The target was a DUF4286 domain-containing protein from Legionella.

Target sequence: MIVYEVNLEVNETIFKEYINWLKPHINELLAIEGFIKADLLFDRFNETKEVRKITVAYYLTDYAAYDNYVNNYAAKLREDALRRFNGQFNSSRRVLELEGTYSL

Starting nanobody, numbered sequentially rather than by an antibody scheme: EVQLVESGGGLVQPGGSLRLSCAASGFTLKSGDIIGWVRRAPGKGEELVARLAIGLGATYYADSVKGRFTISADISKNTAYLQMNSLRVEDTAVYYCARLWLLGRNDYYVDIWGQGTLVTVSS

Computed backbone of the complex, before any changes:
Amino acid sequence: MIVYEVNLEVNETIFKEYINWLKPHINELLAIEGFIKADLLFDRFNETKEVRKITVAYYLTDYAAYDNYVNNYAAKLREDALRRFNGQFNSSRRVLELEGTYSL
Amino acid sequence: EVQLVESGGGLVQPGGSLRLSCAASGFTLKSGDIIGWVRRAPGKGEELVARLAIGLGATYYADSVKGRFTISADISKNTAYLQMNSLRVEDTAVYYCARLWLLGRNDYYVDIWGQGTLVTVSS
Repeated sequence: MIVYEVNLEVNETIFKEYINWLKPHINELLAIEGFIKADLLFDRFNETKEVRKITVAYYLTDYAAYDNYVNNYAAKLREDALRRFNGQFNSSRRVLELEGTYSL
Repeated sequence: EVQLVESGGGLVQPGGSLRLSCAASGFTLKSGDIIGWVRRAPGKGEELVARLAIGLGATYYADSVKGRFTISADISKNTAYLQMNSLRVEDTAVYYCARLWLLGRNDYYVDIWGQGTLVTVSS
């Protein structure tokens, strides 16, 4: 199982509009084959009054599913965000292999 | 008032074809929307038959209908379609158009249901 993290820094002034766009966007990614679920996470402890910090963690079946997303869908999806919000957010990404889940 | 309105159901013989339509009103189908068809047969649970991510074009089909059913949309008409070919008696059900929120791999929430259209497949 692969975890694809998108870490976002979003200007406070457009945050409400950004979230209203982001939720349908997450739903759209979940429609791609190999996506299992997503977590939308607010990084409350590291934000400022000018910048909101959030993470979307996408869970994918395997690395082949991630490659399919990157090769066939990612550019179109990223272009939409840039067209709407360019200059008002920053993003960084990492791809992790899920080694284990521990719960009570 | 947001609505999904189905049409195109009816009686058809095994091996026949039908095309279901789902017209959206009160909102515009746009990139990011997931439209699907859910069916219910008497005495059986509901089954997600097909779904389409508007704009992106990603699709899903239940194994029971793969190769026979095709989901599509025409954004200019604000309408989604289900083309049903090679119909079988077990395809008899009420078919609902729905706007979906995906919760997981095989899990979803419906925020807009259509009223349903009956498809009967019998000789």

All structures and changes in binding described here were predicted, not measured.

## Round 1: R105L

Modelled with the target, the R105L variant seemed no different as a binder. Arg105, in CDR3, had formed a backbone-to-backbone hydrogen bond with Ile36 on a target strand and rested against that residue. Leucine lost the packing but kept the bond, which needs no particular side chain. The starting sequence remained the working design.

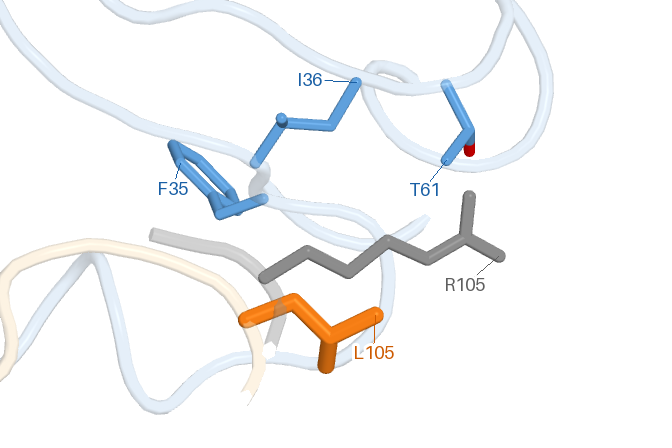
R105L beside target Phe35, Ile36 and Thr61, with the old side chain gray, the new one orange and target residues blue. In every panel, a dashed line is a polar contact in that particular model; the description keeps to bonds found in a majority of the models.

## Round 2: A53N/R105I

Introduced together, A53N/R105I lowered the predicted affinity. Ala53 in CDR2 had grazed target Glu28 and Ala31, while Arg105 held the target strand. The variant could not be placed reliably, so neither mutation could be singled out as the cause. Both were dropped.

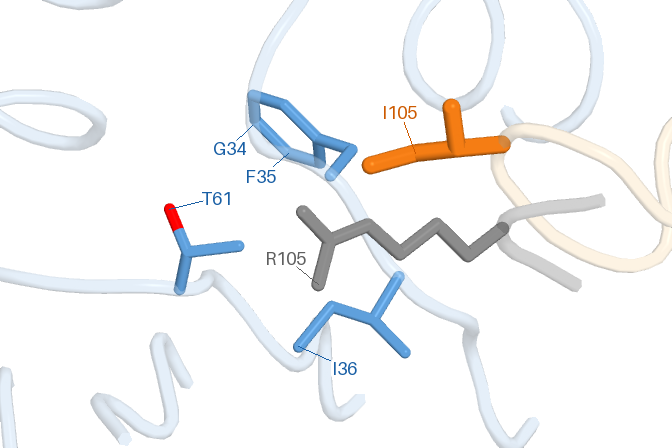
R105I near target Gly34, Phe35, Ile36 and Thr61, with the variant laid onto the earlier design's pose.

## Round 3: W101V

Predicted binding after W101V was on par with the working design. Trp101 in CDR3 had lain across Lys23, Pro24 and Asn27 of a target helix. The smaller valine only brushed Asn27, and binder Leu100 lost its backbone hydrogen bond to that residue. The contacts did not explain why these losses cost so little. Tryptophan was retained.

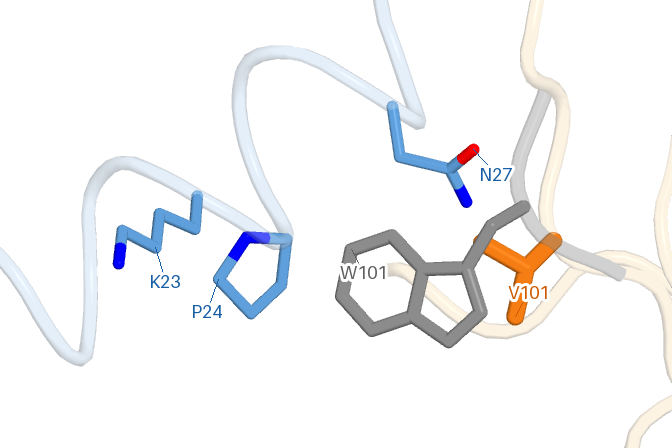
W101V beside target Lys23, Pro24 and Asn27.

## Round 4: L103Q

For L103Q, the computed affinity came out essentially flat. Leu103 in CDR3 had only just reached target Lys37, and glutamine made no lasting contact. Exchanging a hydrophobic side chain for a polar one probably mattered little this far out on the rim. The mutation was not kept.

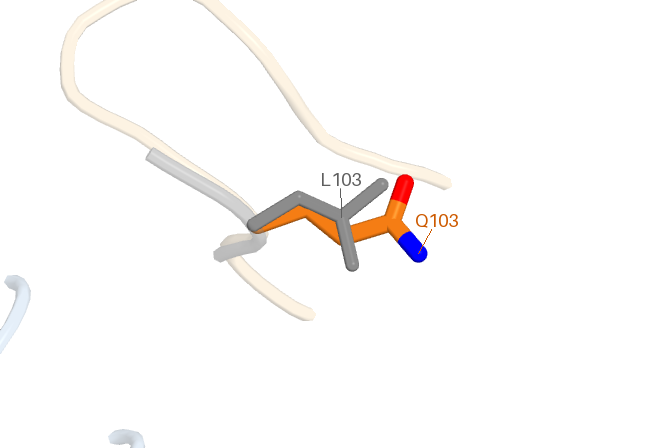
L103Q, with no target residue close enough to be drawn.

## Round 5: L100G/L102F

With L100G/L102F in the binder, the complex was expected to be less stable. Both CDR3 leucines had hydrogen-bonded to target Asn27 through their backbones, and Leu102 had also nestled against target Leu30 and Ala31. No dependable binding geometry emerged for the variant. Glycine may have loosened the loop, but its effect could not be separated from that of phenylalanine. Both leucines stayed.

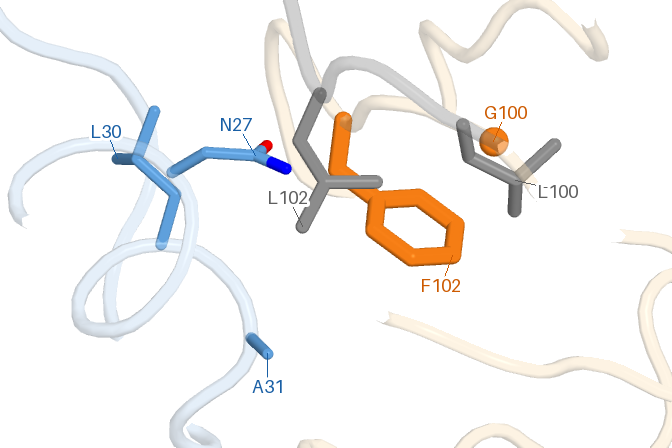
L100G/L102F near target Asn27, Leu30 and Ala31.

## Round 6: I34V/L56H

The I34V/L56H variant appeared a far stronger binder in the modelled complex. In CDR1, Ile34 had pressed against target Asn27, whereas the shorter valine lightly touched Asn27 and Ala31. In CDR2, Leu56 had sat among target Glu28, Ile32, Tyr73 and Leu77, bonding to Glu28 through its own backbone. Histidine bonded to the backbone of Glu28 and exchanged the Leu77 contact for Ala31.

Nearby, the backbone of binder Gly32 gained a hydrogen bond to target Asn27, while Gly55 lost its bond to target Lys76 and Ala58 its packing against target Ala31. A smaller residue 34 may have let CDR1 settle against the helix, although neither mutation was tested alone. The pair entered the working design.

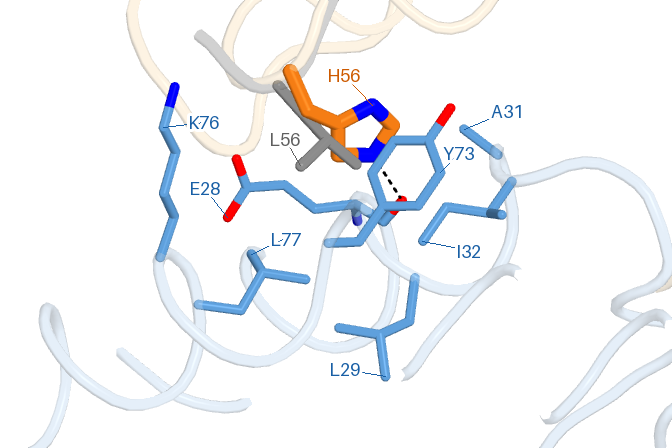
L56H among target Glu28, Ala31, Ile32, Tyr73 and Leu77.

## Round 7: L103G/G104R

Introducing L103G/G104R compromised the predicted affinity. These CDR3 positions had made only glancing contacts, Leu103 with target Lys37 and Gly104 with target Ile36 and Lys37. Afterwards Gly103 skimmed Ile36, and Arg104 gained nothing firmer than glycine had. Altered loop flexibility or a positive charge near the lysine might have been responsible, but the contacts gave no clear answer. The pair was discarded.

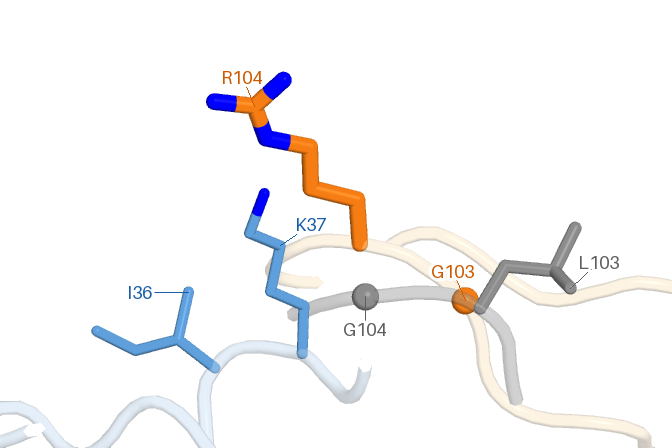
L103G/G104R beside target Ile36 and Lys37.

## Round 8: W101E

After W101E, computed binding was far worse than that of the working design. Trp101 had covered target Pro24 and Asn27, and the variant had no trustworthy placement. Glutamate is costly to remove from water and plausibly made a poor cover for the nonpolar proline ring. This would fit the earlier tolerance of valine, which is small but uncharged. Trp101 stayed.

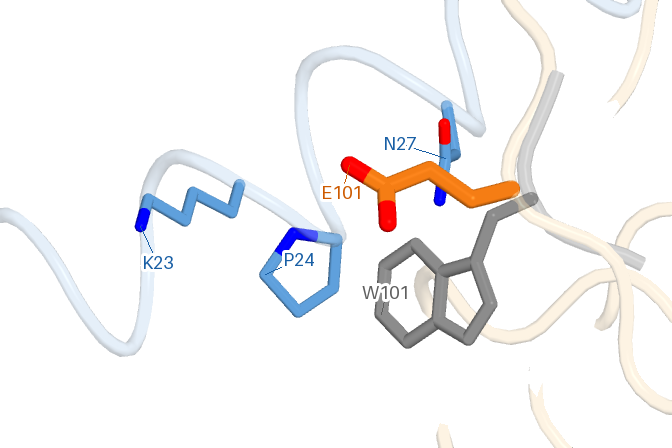
W101E near target Lys23, Pro24 and Asn27.

## Round 9: R51Y/W101T

For R51Y/W101T, the predicted affinity fell sharply. Arg51 in CDR2 had donated a hydrogen bond to the backbone of target Ala31, and Trp101 had rested on target Pro24 and Asn27. The variant's position was too uncertain to reveal new contacts. A small polar threonine may have suited the proline surface poorly, but the double change left the blame unassigned. Neither mutation was carried forward.

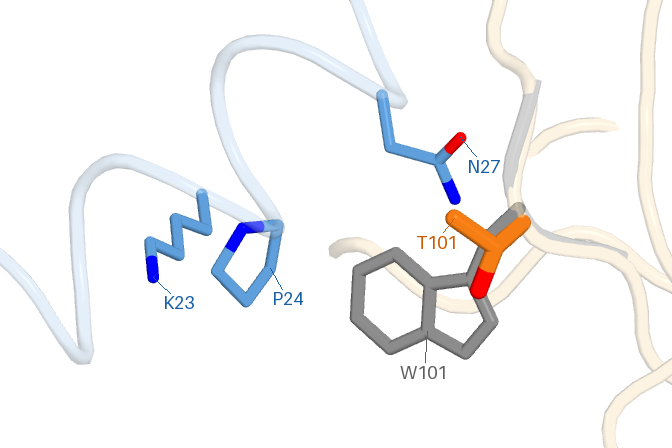
W101T near target Lys23, Pro24 and Asn27.

## Round 10: G55Y/H56L

Once the binder acquired G55Y/H56L, the complex was predicted to be more stable. Gly55 in CDR2 had scarcely met target Glu28. Tyrosine lay against Lys76 and Asp80 on a second helical stretch of the target and bonded to the backbone of Lys76, while its own backbone bonded to Glu28 and Lys76. The restored Leu56 made a backbone bond to target Glu28 and packed with Glu28, Leu29 and Tyr73.

Elsewhere, binder Ser31 gained a hydrogen bond to target His25, Val34 settled against target Asn27, and Arg51 against target Ala31. The aromatic ring plausibly helped by covering surface beyond the reach of glycine, though its contribution was not isolated. Both mutations joined the working design.

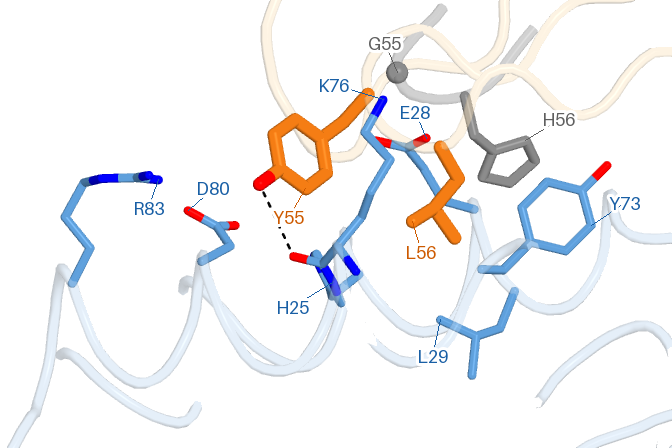
G55Y/H56L among target Glu28, Leu29, Tyr73, Lys76 and Asp80.

## Round 11: A58V

In the model, the A58V variant seemed to bind about as well as the working design. Valine at this CDR2 position met the same target residues as alanine: Ala31, Ile32 and Tyr73. Binder Tyr55 and Leu56 gained some packing, while Arg51 and Ala53 lost some and Ser31 lost its hydrogen bond. These shifts may have cancelled out, and alanine was retained.

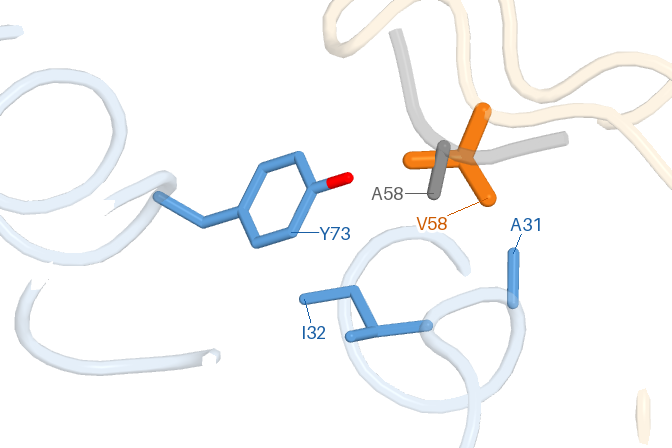
A58V beside target Ala31, Ile32 and Tyr73.

## Round 12: G57L/A58M

Placed in CDR2, G57L/A58M greatly reduced the computed affinity. Leu57 hardly reached target Glu28, like the glycine before it, and Met58 kept alanine's partners. Binder Tyr55 and Leu56 gained packing, but Val34 lost its hold on target Asn27, and binder Ser31 and Arg51 lost hydrogen bonds. The contacts did not readily explain so large a drop. The loop may have needed the flexibility of glycine or lacked room for two larger side chains. Both mutations were rejected.

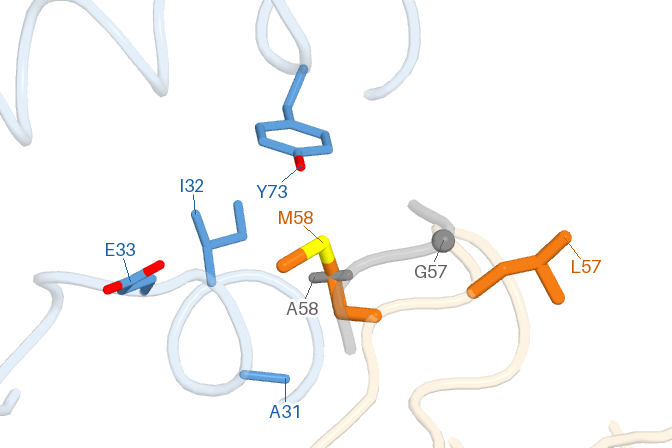
G57L/A58M near target Ala31, Ile32, Glu33 and Tyr73.

## Round 13: G32T/V34I

Binding after G32T/V34I was predicted to be worse than that of the working design. The backbone of Gly32 in CDR1 had bonded to target Asn27 and Glu28, whereas threonine merely leaned on Glu28. Ile34 kept valine's contact with Asn27, but binder Tyr55 lost its backbone bond to Glu28 and Ala53 its packing there. Added bulk in CDR1 probably disturbed the close approach that backbone hydrogen bonds require. Gly32 and Val34 stayed.

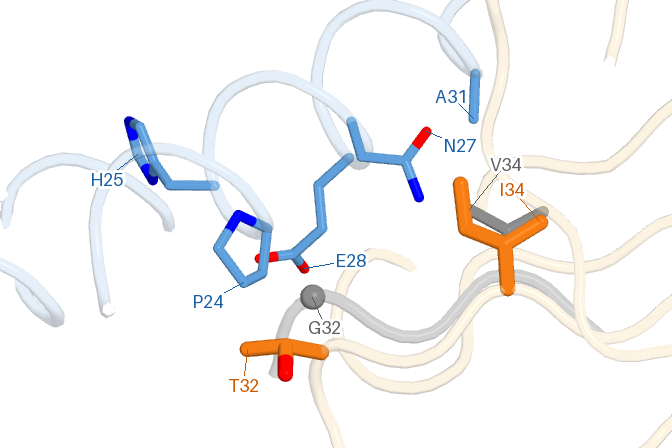
G32T/V34I beside target Pro24, His25, Asn27, Glu28 and Ala31.

## Round 14: A58Y

With A58Y, the computed affinity went down. Tyrosine kept alanine's contacts with target Ala31, Ile32 and Tyr73, and also lay against target Glu33 and bonded to its backbone. Meanwhile binder Leu56 traded target Leu29 for Ile32, and binder Ser31 lost its hydrogen bond. The large ring may have shifted CDR2 out of its preferred fit, which extra contacts need not repay. The mutation was dropped.

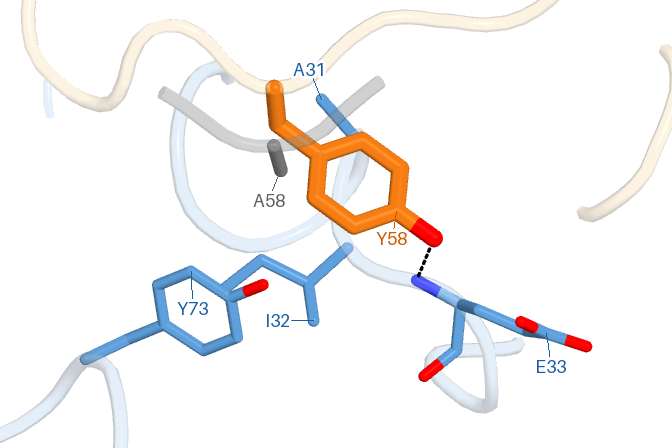
A58Y beside target Ala31, Ile32, Glu33 and Tyr73.

## Round 15: V34Q/W101S

A binder carrying V34Q/W101S was expected to form a far less stable complex. Val34 and Trp101 had both packed against target Asn27, with the tryptophan also covering Pro24. The variant found no convincing orientation on the target. Replacing two largely nonpolar side chains with polar ones may have undone that packing, though their separate effects were unknown. The working design was unchanged.

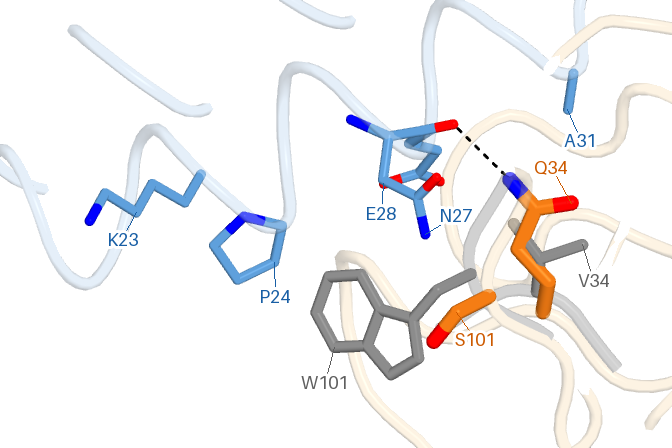
V34Q/W101S near target Lys23, Pro24, Asn27, Glu28 and Ala31.

## Round 16: V34L

Modelled on the target, the V34L variant looked like a weaker binder. Leucine lay against target Ala31 instead of Asn27, and binder Arg51 and Ala58 both lost their packing with Ala31. The bond from binder Ser31 also disappeared. Leucine is longer than valine and branches farther from the backbone, so it may have intruded on its neighbours' space. Valine was kept.

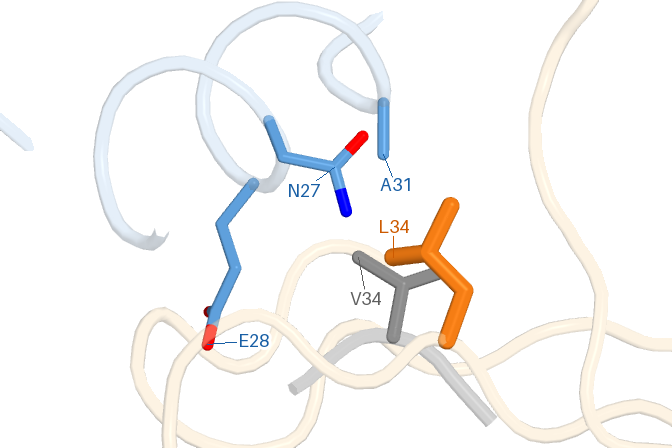
V34L beside target Asn27, Glu28 and Ala31.

## Round 17: R51Y/W101H

Introduced into the binder, R51Y/W101H roughly conserved the predicted affinity. Tyr51 still rested on target Ala31 but lacked arginine's hydrogen bond. His101 gave up tryptophan's packing and only skimmed target Asn27. This tolerance of tyrosine hinted that threonine had been the greater problem in round 9, although the working design had changed since then. The pair was not adopted.

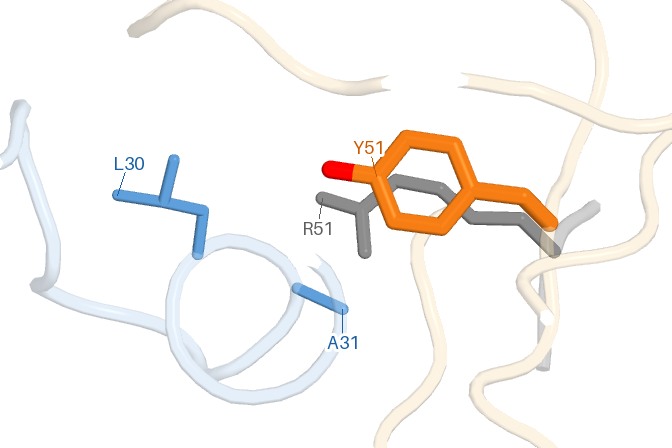
R51Y beside target Leu30 and Ala31.

## Round 18: L102Y/G104W

Computed binding after L102Y/G104W was about level with the working design. In CDR3, Tyr102 preserved leucine's backbone bond to target Asn27 and its packing with Leu30 and Ala31. Trp104 leaned on target Lys37, where glycine had only brushed Ile36. Binder Val34 gained packing with target Ala31 as Ala58 lost it. This edge apparently had room for aromatic rings without rewarding them, and neither was kept.

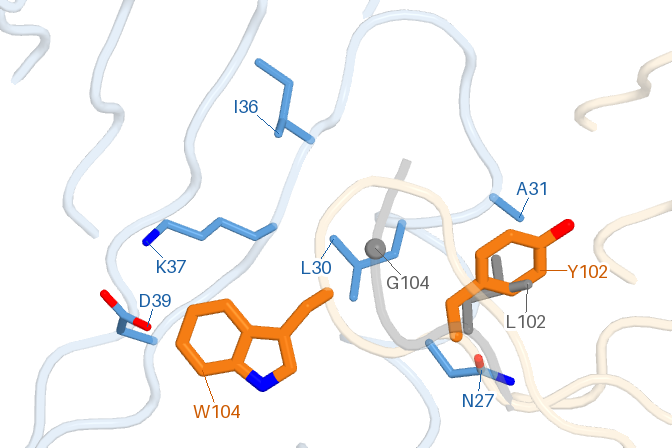
L102Y/G104W near target Asn27, Leu30, Ala31, Ile36 and Lys37.

## Round 19: R51L

For R51L, the predicted affinity went up. Leucine kept the packing against target Ala31 while giving up arginine's hydrogen bond to its backbone. The bond between binder Ser31 and target His25 also went, so neither bond appeared essential. A compact hydrophobic side chain probably suited the alanine's methyl group and avoided the cost of partly burying a charge. R51L entered the working design.

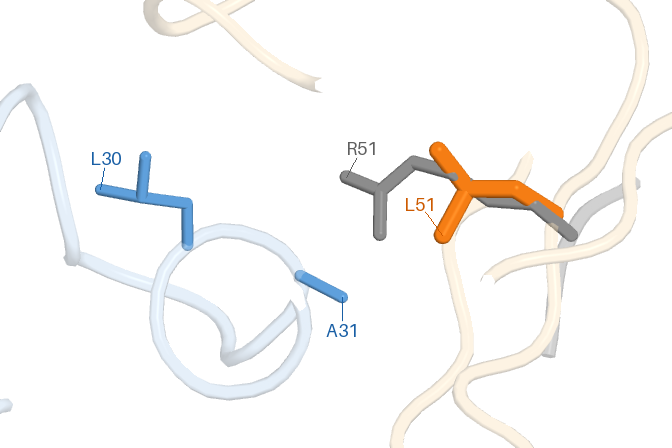
R51L beside target Leu30 and Ala31.

## What the predictions favored

The best design overall differed from the start by I34V/R51L/G55Y and was predicted to bind far better, with a confidently modelled interface.

Final sequence: EVQLVESGGGLVQPGGSLRLSCAASGFTLKSGDVIGWVRRAPGKGEELVALLAIYLGATYYADSVKGRFTISADISKNTAYLQMNSLRVEDTAVYYCARLWLLGRNDYYVDIWGQGTLVTVSS

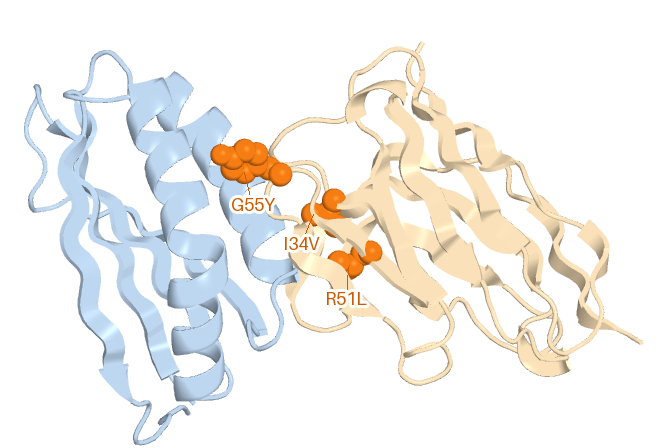
The whole final complex, with the target pale blue, the binder pale orange and side chains that differ from the start as orange spheres.

The predictions favored a binder that brought its backbone close to target Asn27 and Glu28. Binder Gly32, Leu100 and Leu102 made backbone hydrogen bonds to Asn27, while Gly32, Ile54, Tyr55 and Leu56 did so to Glu28. Compact residues in CDR1, glycine at 32 and valine at 34, seemed to suit this approach.

Around that core, the favored binder had leucine at 51 against target Ala31, tyrosine at 55 across target Lys76 and Asp80, and leucine at 56 among target Leu29, Ile32, Tyr73 and Leu77, though histidine also served at 56. Position 58 did best with alanine or valine. Tryptophan at 101 covered target Pro24, with valine and histidine tolerated, while changes at binder positions 103 to 105 brought no predicted gain.

The predictions disfavored glutamate at 101, leucine at 34 and tyrosine at 58. With less certainty, because the mutations came in pairs, they also argued against serine or threonine at 101, glutamine at 34, glycine at 100 and replacing the glycines at 32 and 57.